Reading a Nanobody Interface on HslJ, One Change at a Time

The target is HslJ, a heat shock protein from the marine bacterium Pseudoalteromonas; the chain used here may be one domain of it.

Target sequence: MALSGCISTGKVDTEALKYSAWQLQSINGQNITQLQSDAGLGEKPIDIRFIDALQVNGFAGCNRFFGEGEIVEGQLKVKNLGMTRKYCGEEIAQVESQLINQLQIGVLLEVNANKLTLKGKPQFSFIKQ

The binder is a nanobody, a single antibody domain that grips with three loops: CDR1, CDR2 and CDR3. Its residues are numbered straight along the chain.

Starting binder sequence: QVQLQESGGGLVQPGGSLRLSCAASGFTFPPFFMGWFRQAPGKEREFVAASFTLLGTTNYADSVKGRFTISTDNAKNTVYLQMNSLNSGDTAVYYCAAKHSLRGSSGYAESYAYWGQGTQVTVSS

The predicted pose of the binder on its target:
């Protein structure tokens, strides 16, 4: 029996997320991890980190962000989201804005041992660090 | 080595249409942006349209909005520019451009690392 149900509602193990770190691997299926320096991301990858009580922090491409994560019916939402206020150009600002907007509004979360996916538009896929 | 090859240029009457193609080869990975610039005689190269493939979004110069449509075929590594309702102000050499950088602006030619040779579009009665 190799049936794997991709049901993204209500079944996220929040204890498994605590103290985990996830580095962005792809956006809409296009892999970016091999391109960090060439892509203009500098030396810092885009990432999401979970700590105790689902507190969240990370790097969104230009700015660091932090907030209080909650998961309700499979959706990850980061409440009281704060971030630094640097400007690094229009193009990375668009990537950052899309990621941050999904986290603020709430986005369907799919996670397994190696991969975390924010199933929004665009879709962000992360690999465990 | 990276190559961008434009095609589809030519002579067209006002109100007509053309479809430009830009075939990309030699990239180790797909560029994050592909776009079109144009240059009329005696003028600076100007932005026309860009596709931001990572986000699935597009951007257009105000002068072509509603008349031009950029699209991509990732299986063929090709970007297209459908140009409708052409007028004499659209006469120019059209250049395909590409970049992997996420820093900068899709509307600035200086942000693009790769360029085609250009294809001439002439709109005349």
């Amino acid at each position: 029996m190799a049936l794997s149900g991709c049901i993204s509602t209500g079944k996220v193990d929040t204890e498994a997320l605590k103290y985990s770190a996830w580095q962005l691997q792809s956006i809409n299926g296009q892999n970016i991890t091999q391109l960090q320096s060439d892509a203009g991301l500098g030396e810092k990858p885009i990432d999401i980190r979970f700590i105790d009580a689902l507190q969240v922090n990370g790097f969104a491409g230009c700015n660091r962000f932090f907030g209080e994560g909650e998961i309700v019916e499979g959706q990850l939402k980061v409440k009281n989201l704060g971030m630094t206020r640097k400007y690094c150009g229009e193009e990375i600002a668009q990537v950052e804005s899309q990621l941050i907007n999904q986290l603020q509004i709430g986005v369907l979360l799919e996670v397994n041992a190696n991969k975390l996916t924010l199933k929004g538009k665009p879709q962000f896929s992360f690999i465990k660090q | 080595q990276v190559q961008l090859q434009e095609s589809g240029g030519g002579l067209v009457q006002p109100g007509g249409s053309l479809r430009l193609s830009c075939a990309a080869s030699g990239f180790t990975f797909p560029p994050f942006f592909m776009g079109w610039f144009r240059q009329a005689p005696g003028k600076e190269r100007e932005f026309v349209a860009a596709s931001f493939t990572l986000l699935g979004t597009t951007n257009y110069a105000d002068s072509v909005k509603g008349r031009f449509t950029i699209s991509t075929d990732n299986a063929k590594n090709t970007v297209y520019l459908q140009m409708n309702s052409l007028n004499s102000g659209d006469t120019a050499v059209y250049y395909c451009a590409a970049k992997h950088s996420l820093r900068g602006s899709s509307g600035y030619a200086e942000s693009y690392a790769y360029w085609g040779q250009g294809t001439q579009v002439t709109v005349s009665s």

The target's site mixes two characters. Helices supply the acidic pair E90 and E91 along with L35, I92, Q94 and V95, while I27, N28, Q30, I32 and P122 lie in a neighboring strand and loops. At the start, the binder's CDR1 and CDR2 mostly lay greasy side chains on this surface, and its CDR3 runs past the acids.

All structures and outcomes here are computed, not measured: each effect comes from comparing how a prediction model rates the interfaces. Whether any design really binds is unknown.

I'm planning to introduce L55Y and S105A into the starting binder. What happens to predicted binding? L55, in CDR2, packs against the target's Q94, V95 and P122. S105, in CDR3, hydrogen-bonds to E90.

Result: Binding decreases, by a large predicted margin, so the start remains the best design so far. The model finds no trustworthy placement for the variant, so its new contacts are unknown. Tyrosine may be too bulky and polar for L55's spot, and alanine cannot replace serine's hydrogen bond; the two effects can't be separated.

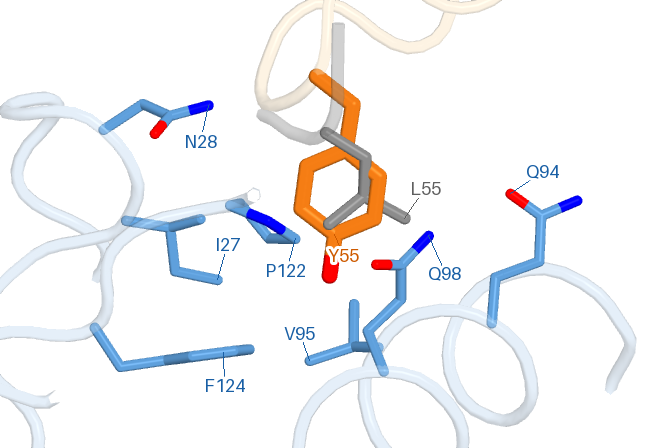
L55Y in close-up, with the old side chain gray, the new one orange and target residues I27, N28, Q94, V95, Q98, P122 and F124 blue. Dashes in these pictures mark polar contacts in a single prediction; the text goes by what most predictions agree on, which may be fewer bonds.

Tell me whether the S101G, R103Y variant is predicted to gain or lose affinity for the target. Both residues sit in CDR3. S101 only grazes D38 and E91, and R103 makes slight contact with A39, G40 and E91.

Result: It gains affinity, the model predicts, and both changes are carried forward. Y103 now packs against G40, L41, G61, C88 and I92, and its side chain hydrogen-bonds to G61's backbone. G101 still does little. A likely reason is that the aromatic ring covers surface the arginine left mostly untouched.

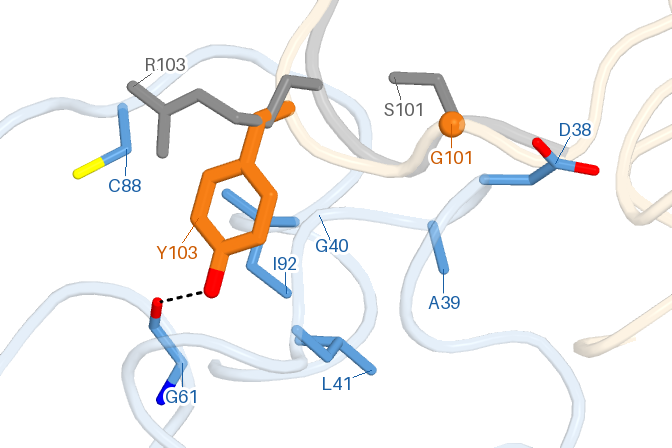
S101G and R103Y, shown with target residues D38, A39, G40, L41, G61, C88 and I92.

Is the binder predicted to bind better or worse after F33Y, Y103G and Y114L? F33, in CDR1, packs on E91. Y103 has the contacts just described, and Y114, late in CDR3, has no steady contact with the target.

Result: Worse, apparently, and by a large predicted margin; the best design so far stands. No reliable pose emerges. Glycine has no side chain to replace Y103's ring, which may be a large part of the loss, though three changes came together.

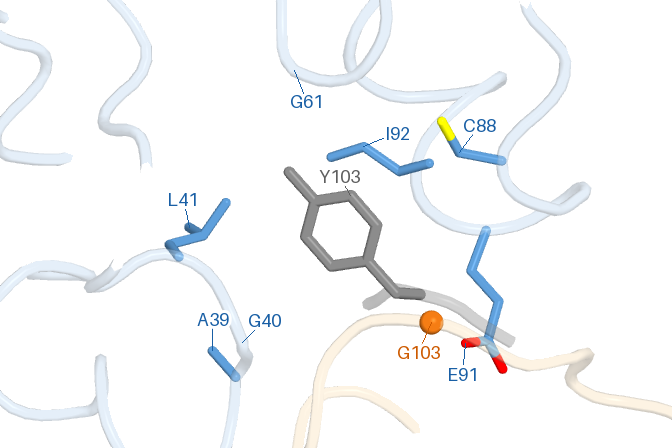
Y103G, with the variant laid onto the earlier design's pose, near target residues A39, G40, L41, G61, C88, E91 and I92.

Is the trio L102G, S105W and S111I something I'd regret ordering, judging by predicted binding? All three are in CDR3. L102 packs on A39 and I92 and pairs with both through backbone hydrogen bonds. S105 lightly touches E90 and E91, and S111 has no steady contact.

Result: Probably; predicted binding gets much worse, and nothing is carried forward. The model can't place this variant with confidence. Glycine removes L102's greasy side chain, and tryptophan is a large addition beside two acids, so either could contribute.

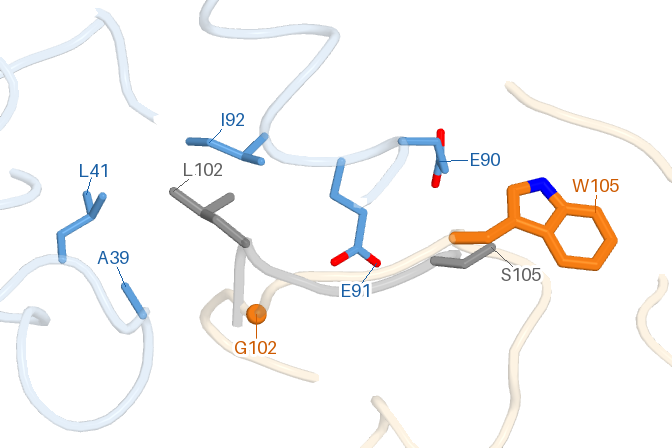
L102G and S105W, laid onto the earlier design's pose, with target residues A39, L41, E90, E91 and I92.

Do L54I, G104Q and S106G compromise predicted binding relative to the best design so far? L54, in CDR2, packs on I27, Q30 and I32, and its backbone hydrogen-bonds to N28. In CDR3, G104's backbone bonds to E91. S106 reaches E90 and E91 through its backbone, and E90 through its side chain as well.

Result: Yes, they compromise it severely, by the model's estimate, and the best design so far is unchanged. I54 loses I32, Q104 merely brushes E91, and G106 keeps only a backbone bond to E91. Glycine has no side chain to bond with E90, which probably costs something, but the shares are unknown.

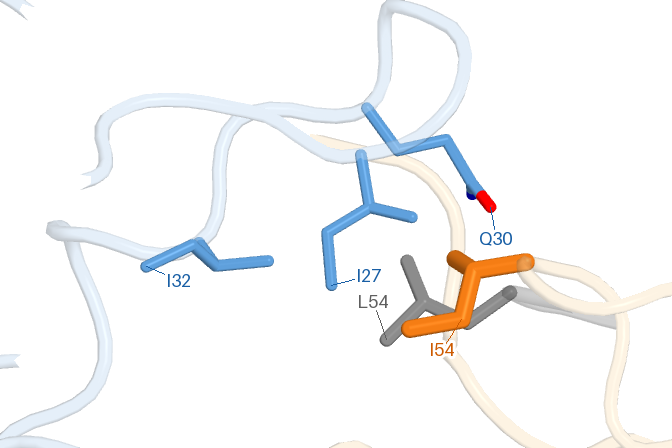
L54I beside target residues I27, Q30 and I32.

I'm planning to introduce S105R and S106L. What happens to predicted binding? These CDR3 neighbors face the acids: S105 with slight contact, S106 with the hydrogen bonds just described.

Result: Binding decreases in the prediction, clearly though not drastically, and both serines stay. R105 only skims E91 despite its opposite charge. L106 packs on E90 and E91 but loses the hydrogen bonds. A greasy side chain is probably a poor partner for two acids.

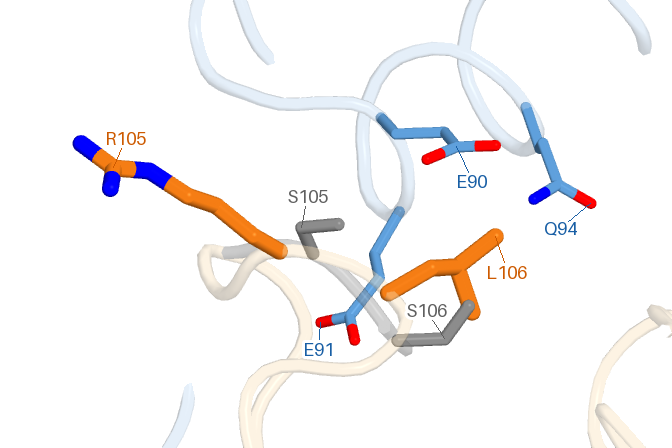
S105R and S106L, with target residues E90, E91 and Q94.

Tell me whether the L102I, S106N variant is predicted to gain or lose affinity. Isoleucine is as greasy as leucine, and asparagine, like serine, is polar. L102 still packs on and pairs with A39 and I92, and S106 still bonds to E90 and E91.

Result: It loses affinity, with a large predicted drop, so neither change is kept. I102 holds on to I92 but not A39. N106 keeps its backbone bonds but loses the side-chain bond to E90, while S105 gains one there. These modest shifts don't really explain so large a loss.

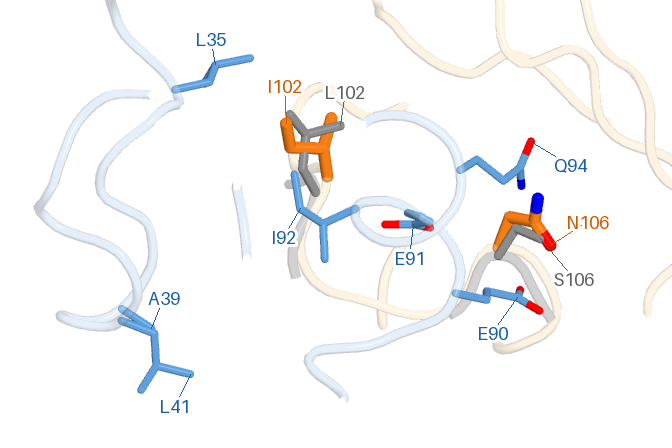
L102I and S106N, with target residues L35, A39, L41, E90, E91, I92 and Q94.

Is the binder predicted to bind better or worse after F33I, N59K and G101S? F33 packs on E91, N59 in CDR2 has no steady contact, and G101 grazes D38, A39 and E91. The last change restores the starting serine.

Result: Better, according to the model, and all three are carried forward. K59 packs on E90 and forms a salt bridge with it, while I33 still packs on E91. S101 touches L35, Q36 and D38 only lightly. The new pairing of opposite charges is a plausible reason, though the changes weren't tested apart.

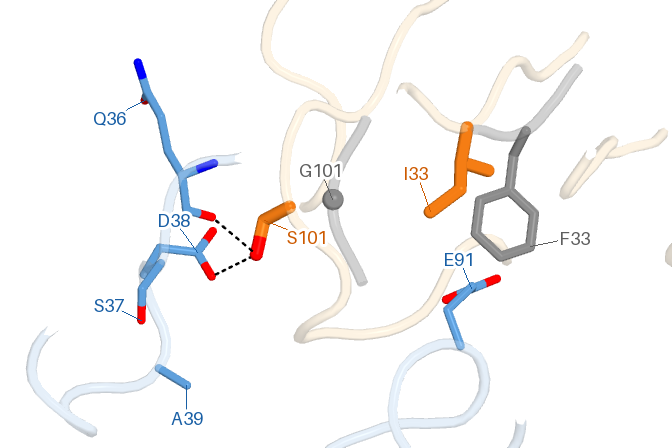
F33I and G101S, with target residues Q36, S37, D38, A39 and E91.

Is the set K99M, S101G, L102I and Y103A something I'd regret ordering, judging by predicted binding? All are in CDR3. K99 forms a salt bridge with E91, and S101 has only slight contacts. L102 packs on L35 and I92, with backbone pairing to I92. Y103 packs on A39, G61, C88 and I92, and its side chain bonds to G61's backbone.

Result: Probably; predicted binding falls sharply, and the best design so far stays. There is no dependable pose to read. Methionine can't form K99's salt bridge and alanine lacks Y103's ring, so both losses may matter.

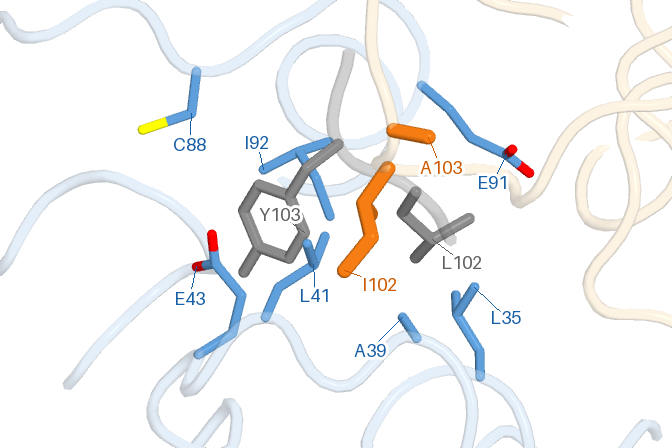
L102I and Y103A, with target residues L35, A39, L41, E43, C88, E91 and I92.

Do P31M, T57L and K99Q compromise predicted binding relative to the best design so far? P31, in CDR1, packs on I32 and L35. T57, in CDR2, packs on Q94 and hydrogen-bonds to it. K99 holds its salt bridge with E91.

Result: Yes, heavily, in the model's view, and none is kept. M31 and Q99 have no steady contact, and L57 packs on Q94 without the hydrogen bond. Neutral glutamine can't form a salt bridge, a likely part of the cost.

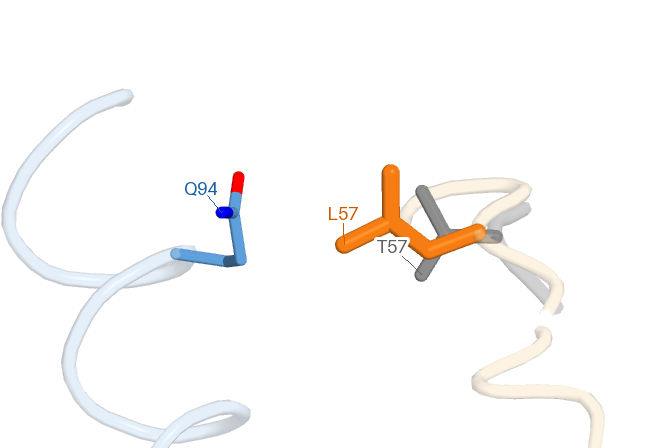
T57L beside target residue Q94.

I'm planning to introduce P31V, T57K and Y103S. What happens to predicted binding? The old residues are the P31 and T57 just described, plus Y103 with its packing and its bond to G61.

Result: Binding decreases, again by a large predicted margin, and the best design so far holds. V31 loses its contacts, K57 only brushes Q94 and Q98, and S103 barely meets A39 and E91. Serine is probably too small to replace tyrosine's broad packing.

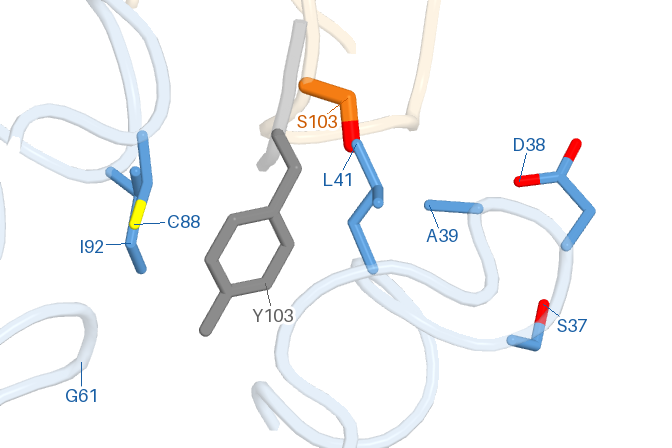
Y103S, with target residues S37, D38, A39, L41, G61, C88 and I92.

Tell me whether the F32Y, L55R, G104L, S106R variant is predicted to gain or lose affinity. F32, in CDR1, packs on Q34, and L55 on Q94, V95 and P122. G104 lightly touches C88 through E91, and S106 hydrogen-bonds to E91.

Result: It loses affinity, and the predicted loss is large; nothing carries over. The model offers no credible pose. A charged arginine at 55 seems ill suited to V95 and P122, but with four changes that is only one candidate.

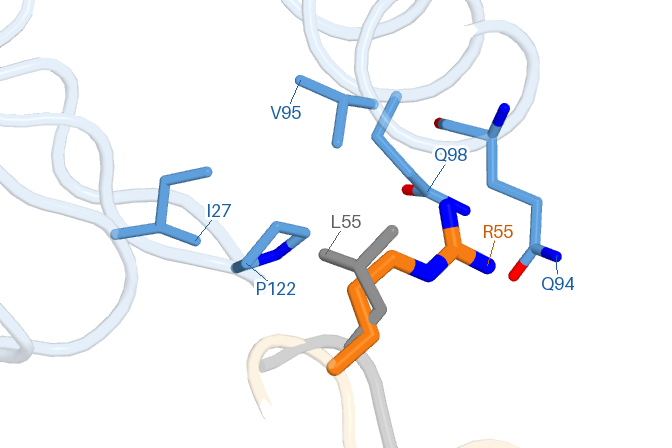
L55R, laid onto the earlier design's pose, with target residues I27, Q94, V95, Q98 and P122.

Is the binder predicted to bind better or worse after L54F, S101G, G104A and S106T? L54 packs on I27 and Q30, with its backbone bonded to N28. S101 and G104 touch the target only lightly, and S106 bonds to E91.

Result: Worse, apparently, and by a lot in the prediction, so the best design so far remains. Yet F54 keeps L54's contacts and adds V95, A104 gains a backbone bond to E91, and T106 bonds to both E90 and E91. F52 does lose V95, but the contacts as a whole don't explain this result.

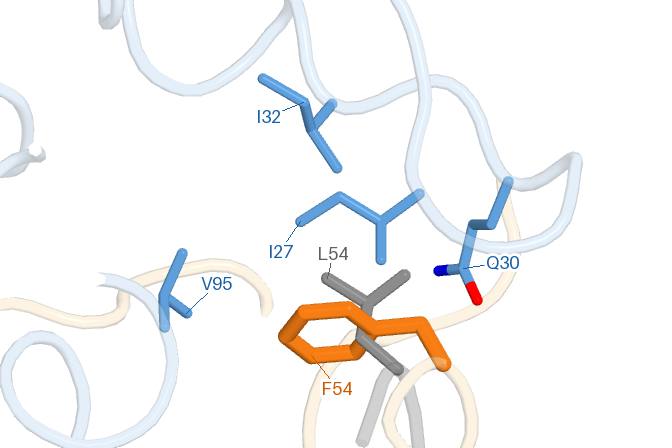
L54F, with target residues I27, Q30, I32 and V95.

Is the set F52N, L55I, T57S and Y103R something I'd regret ordering, judging by predicted binding? The first three are in CDR2. F52 packs on E91, Q94 and V95; L55, T57 and Y103 have the contacts already described.

Result: Probably; predicted binding gets much worse, and no change is kept. N52 has just a hydrogen bond to E91, I55 loses V95, S57 keeps its bond to Q94 but not the packing, and R103 packs only on D38. Trading two aromatic rings for polar side chains likely gives up greasy contact.

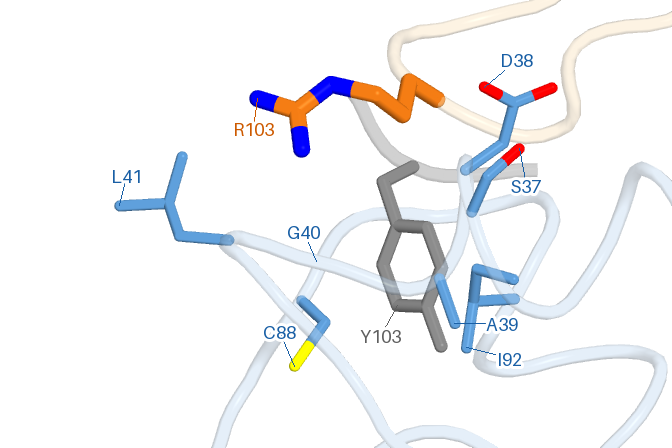
Y103R, with target residues S37, D38, A39, G40, L41, C88 and I92.

Do L54G, G104F, S105A and S106D compromise predicted binding relative to the best design so far? L54 packs on I27 and Q30. G104 and S105 lie lightly near the acids, and S106 bonds to E91.

Result: Yes, they compromise it badly, the model suggests, and the best design so far stands. No pose can be trusted. D106 would put a negative charge near E90 and E91, where repulsion is likely, and glycine removes L54's side chain.

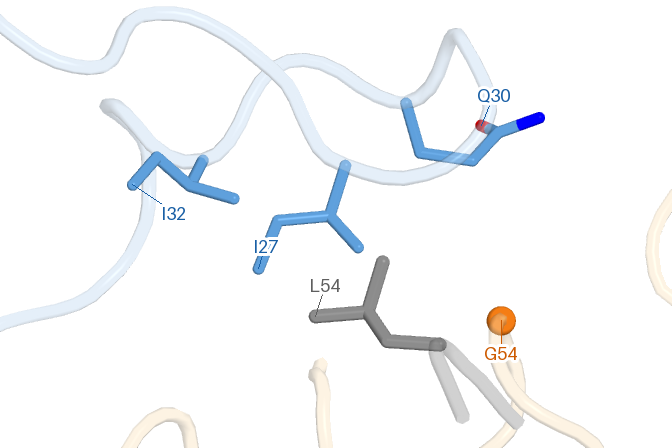
L54G, laid onto the earlier design's pose, with target residues I27, Q30 and I32.

I'm planning to introduce L54A, T57R and S101I. What happens to predicted binding? L54 and T57 have the CDR2 contacts above, and S101 only skims L35, Q36 and D38.

Result: Binding decreases, with a large predicted drop, and all three are left out. The pose is too uncertain to read. Alanine is probably too small to cover what L54 covers, though the other two changes may share the blame.

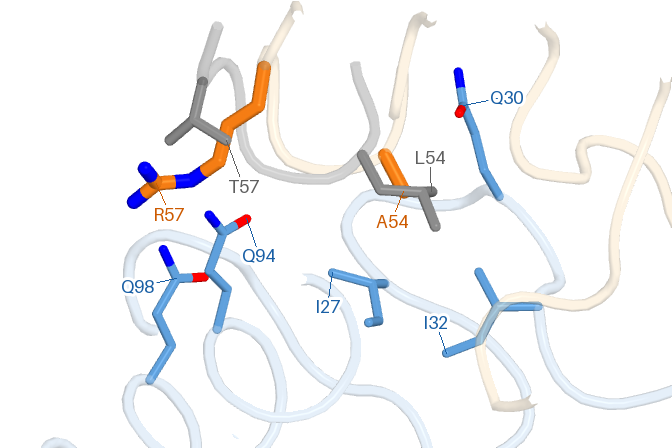
L54A and T57R, with target residues I27, Q30, I32, Q94 and Q98.

Tell me whether the F29R, T53S, H100R, Y108R variant is predicted to gain or lose affinity. F29 (CDR1), T53 (CDR2) and Y108 (CDR3) have no steady contact. H100, in CDR3, packs on Q36 and pairs with its backbone.

Result: It gains affinity, the model predicts, and all four changes are carried forward. R29 now packs on Q34, while R100 gives up Q36 for slight contact with L35 and D38. S53 and R108 still touch nothing steadily. A long, polar arginine plausibly suits Q34, but the gain can't be assigned to one change.

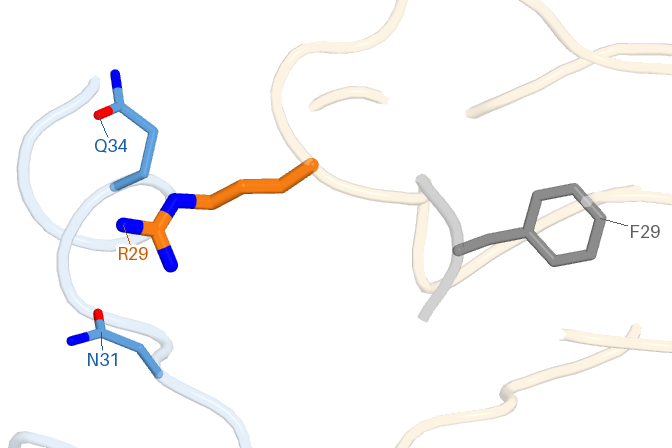
F29R, with the old binder laid onto the new pose, near target residues N31 and Q34.

This is the best design overall, and the model rates its predicted binding far above the start's. It differs by F29R, F33I, T53S, N59K, H100R, R103Y and Y108R.

Final binder sequence: QVQLQESGGGLVQPGGSLRLSCAASGFTRPPFIMGWFRQAPGKEREFVAASFSLLGTTKYADSVKGRFTISTDNAKNTVYLQMNSLNSGDTAVYYCAAKRSLYGSSGRAESYAYWGQGTQVTVSS

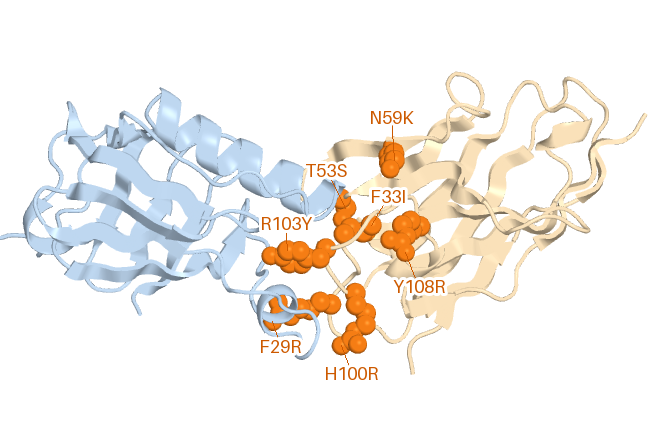
The whole final complex, with the target pale blue, the binder pale orange and side chains that differ from the start as orange spheres.

What does this target want from a binder? The predictions favor greasy side chains in CDR2: F52, L54 and L55 over I27, Q30, I32, Q94, V95 and P122. Every replacement tried at these positions came in a losing design, even close relatives such as isoleucine, but always with other changes. T57, which both packs on and bonds to Q94, follows the same pattern.

Facing the acids, they favor positive charge at K59 and K99, for E90 and E91, and small, hydrogen-bonding serines at 105 and 106. Avoid a negative charge or a greasy side chain at 106. G104 is best left alone, since larger residues there appeared only in losing designs.

In CDR3, Y103 looks like an anchor: glycine, alanine, serine and arginine all accompanied large predicted losses. L102 is best kept as leucine. In CDR1, P31 is worth keeping, position 33 accepts phenylalanine or isoleucine against E91, and R29 is a reasonable partner for Q34. Because changes were always combined, treat each of these as a lead to test singly, not a settled rule.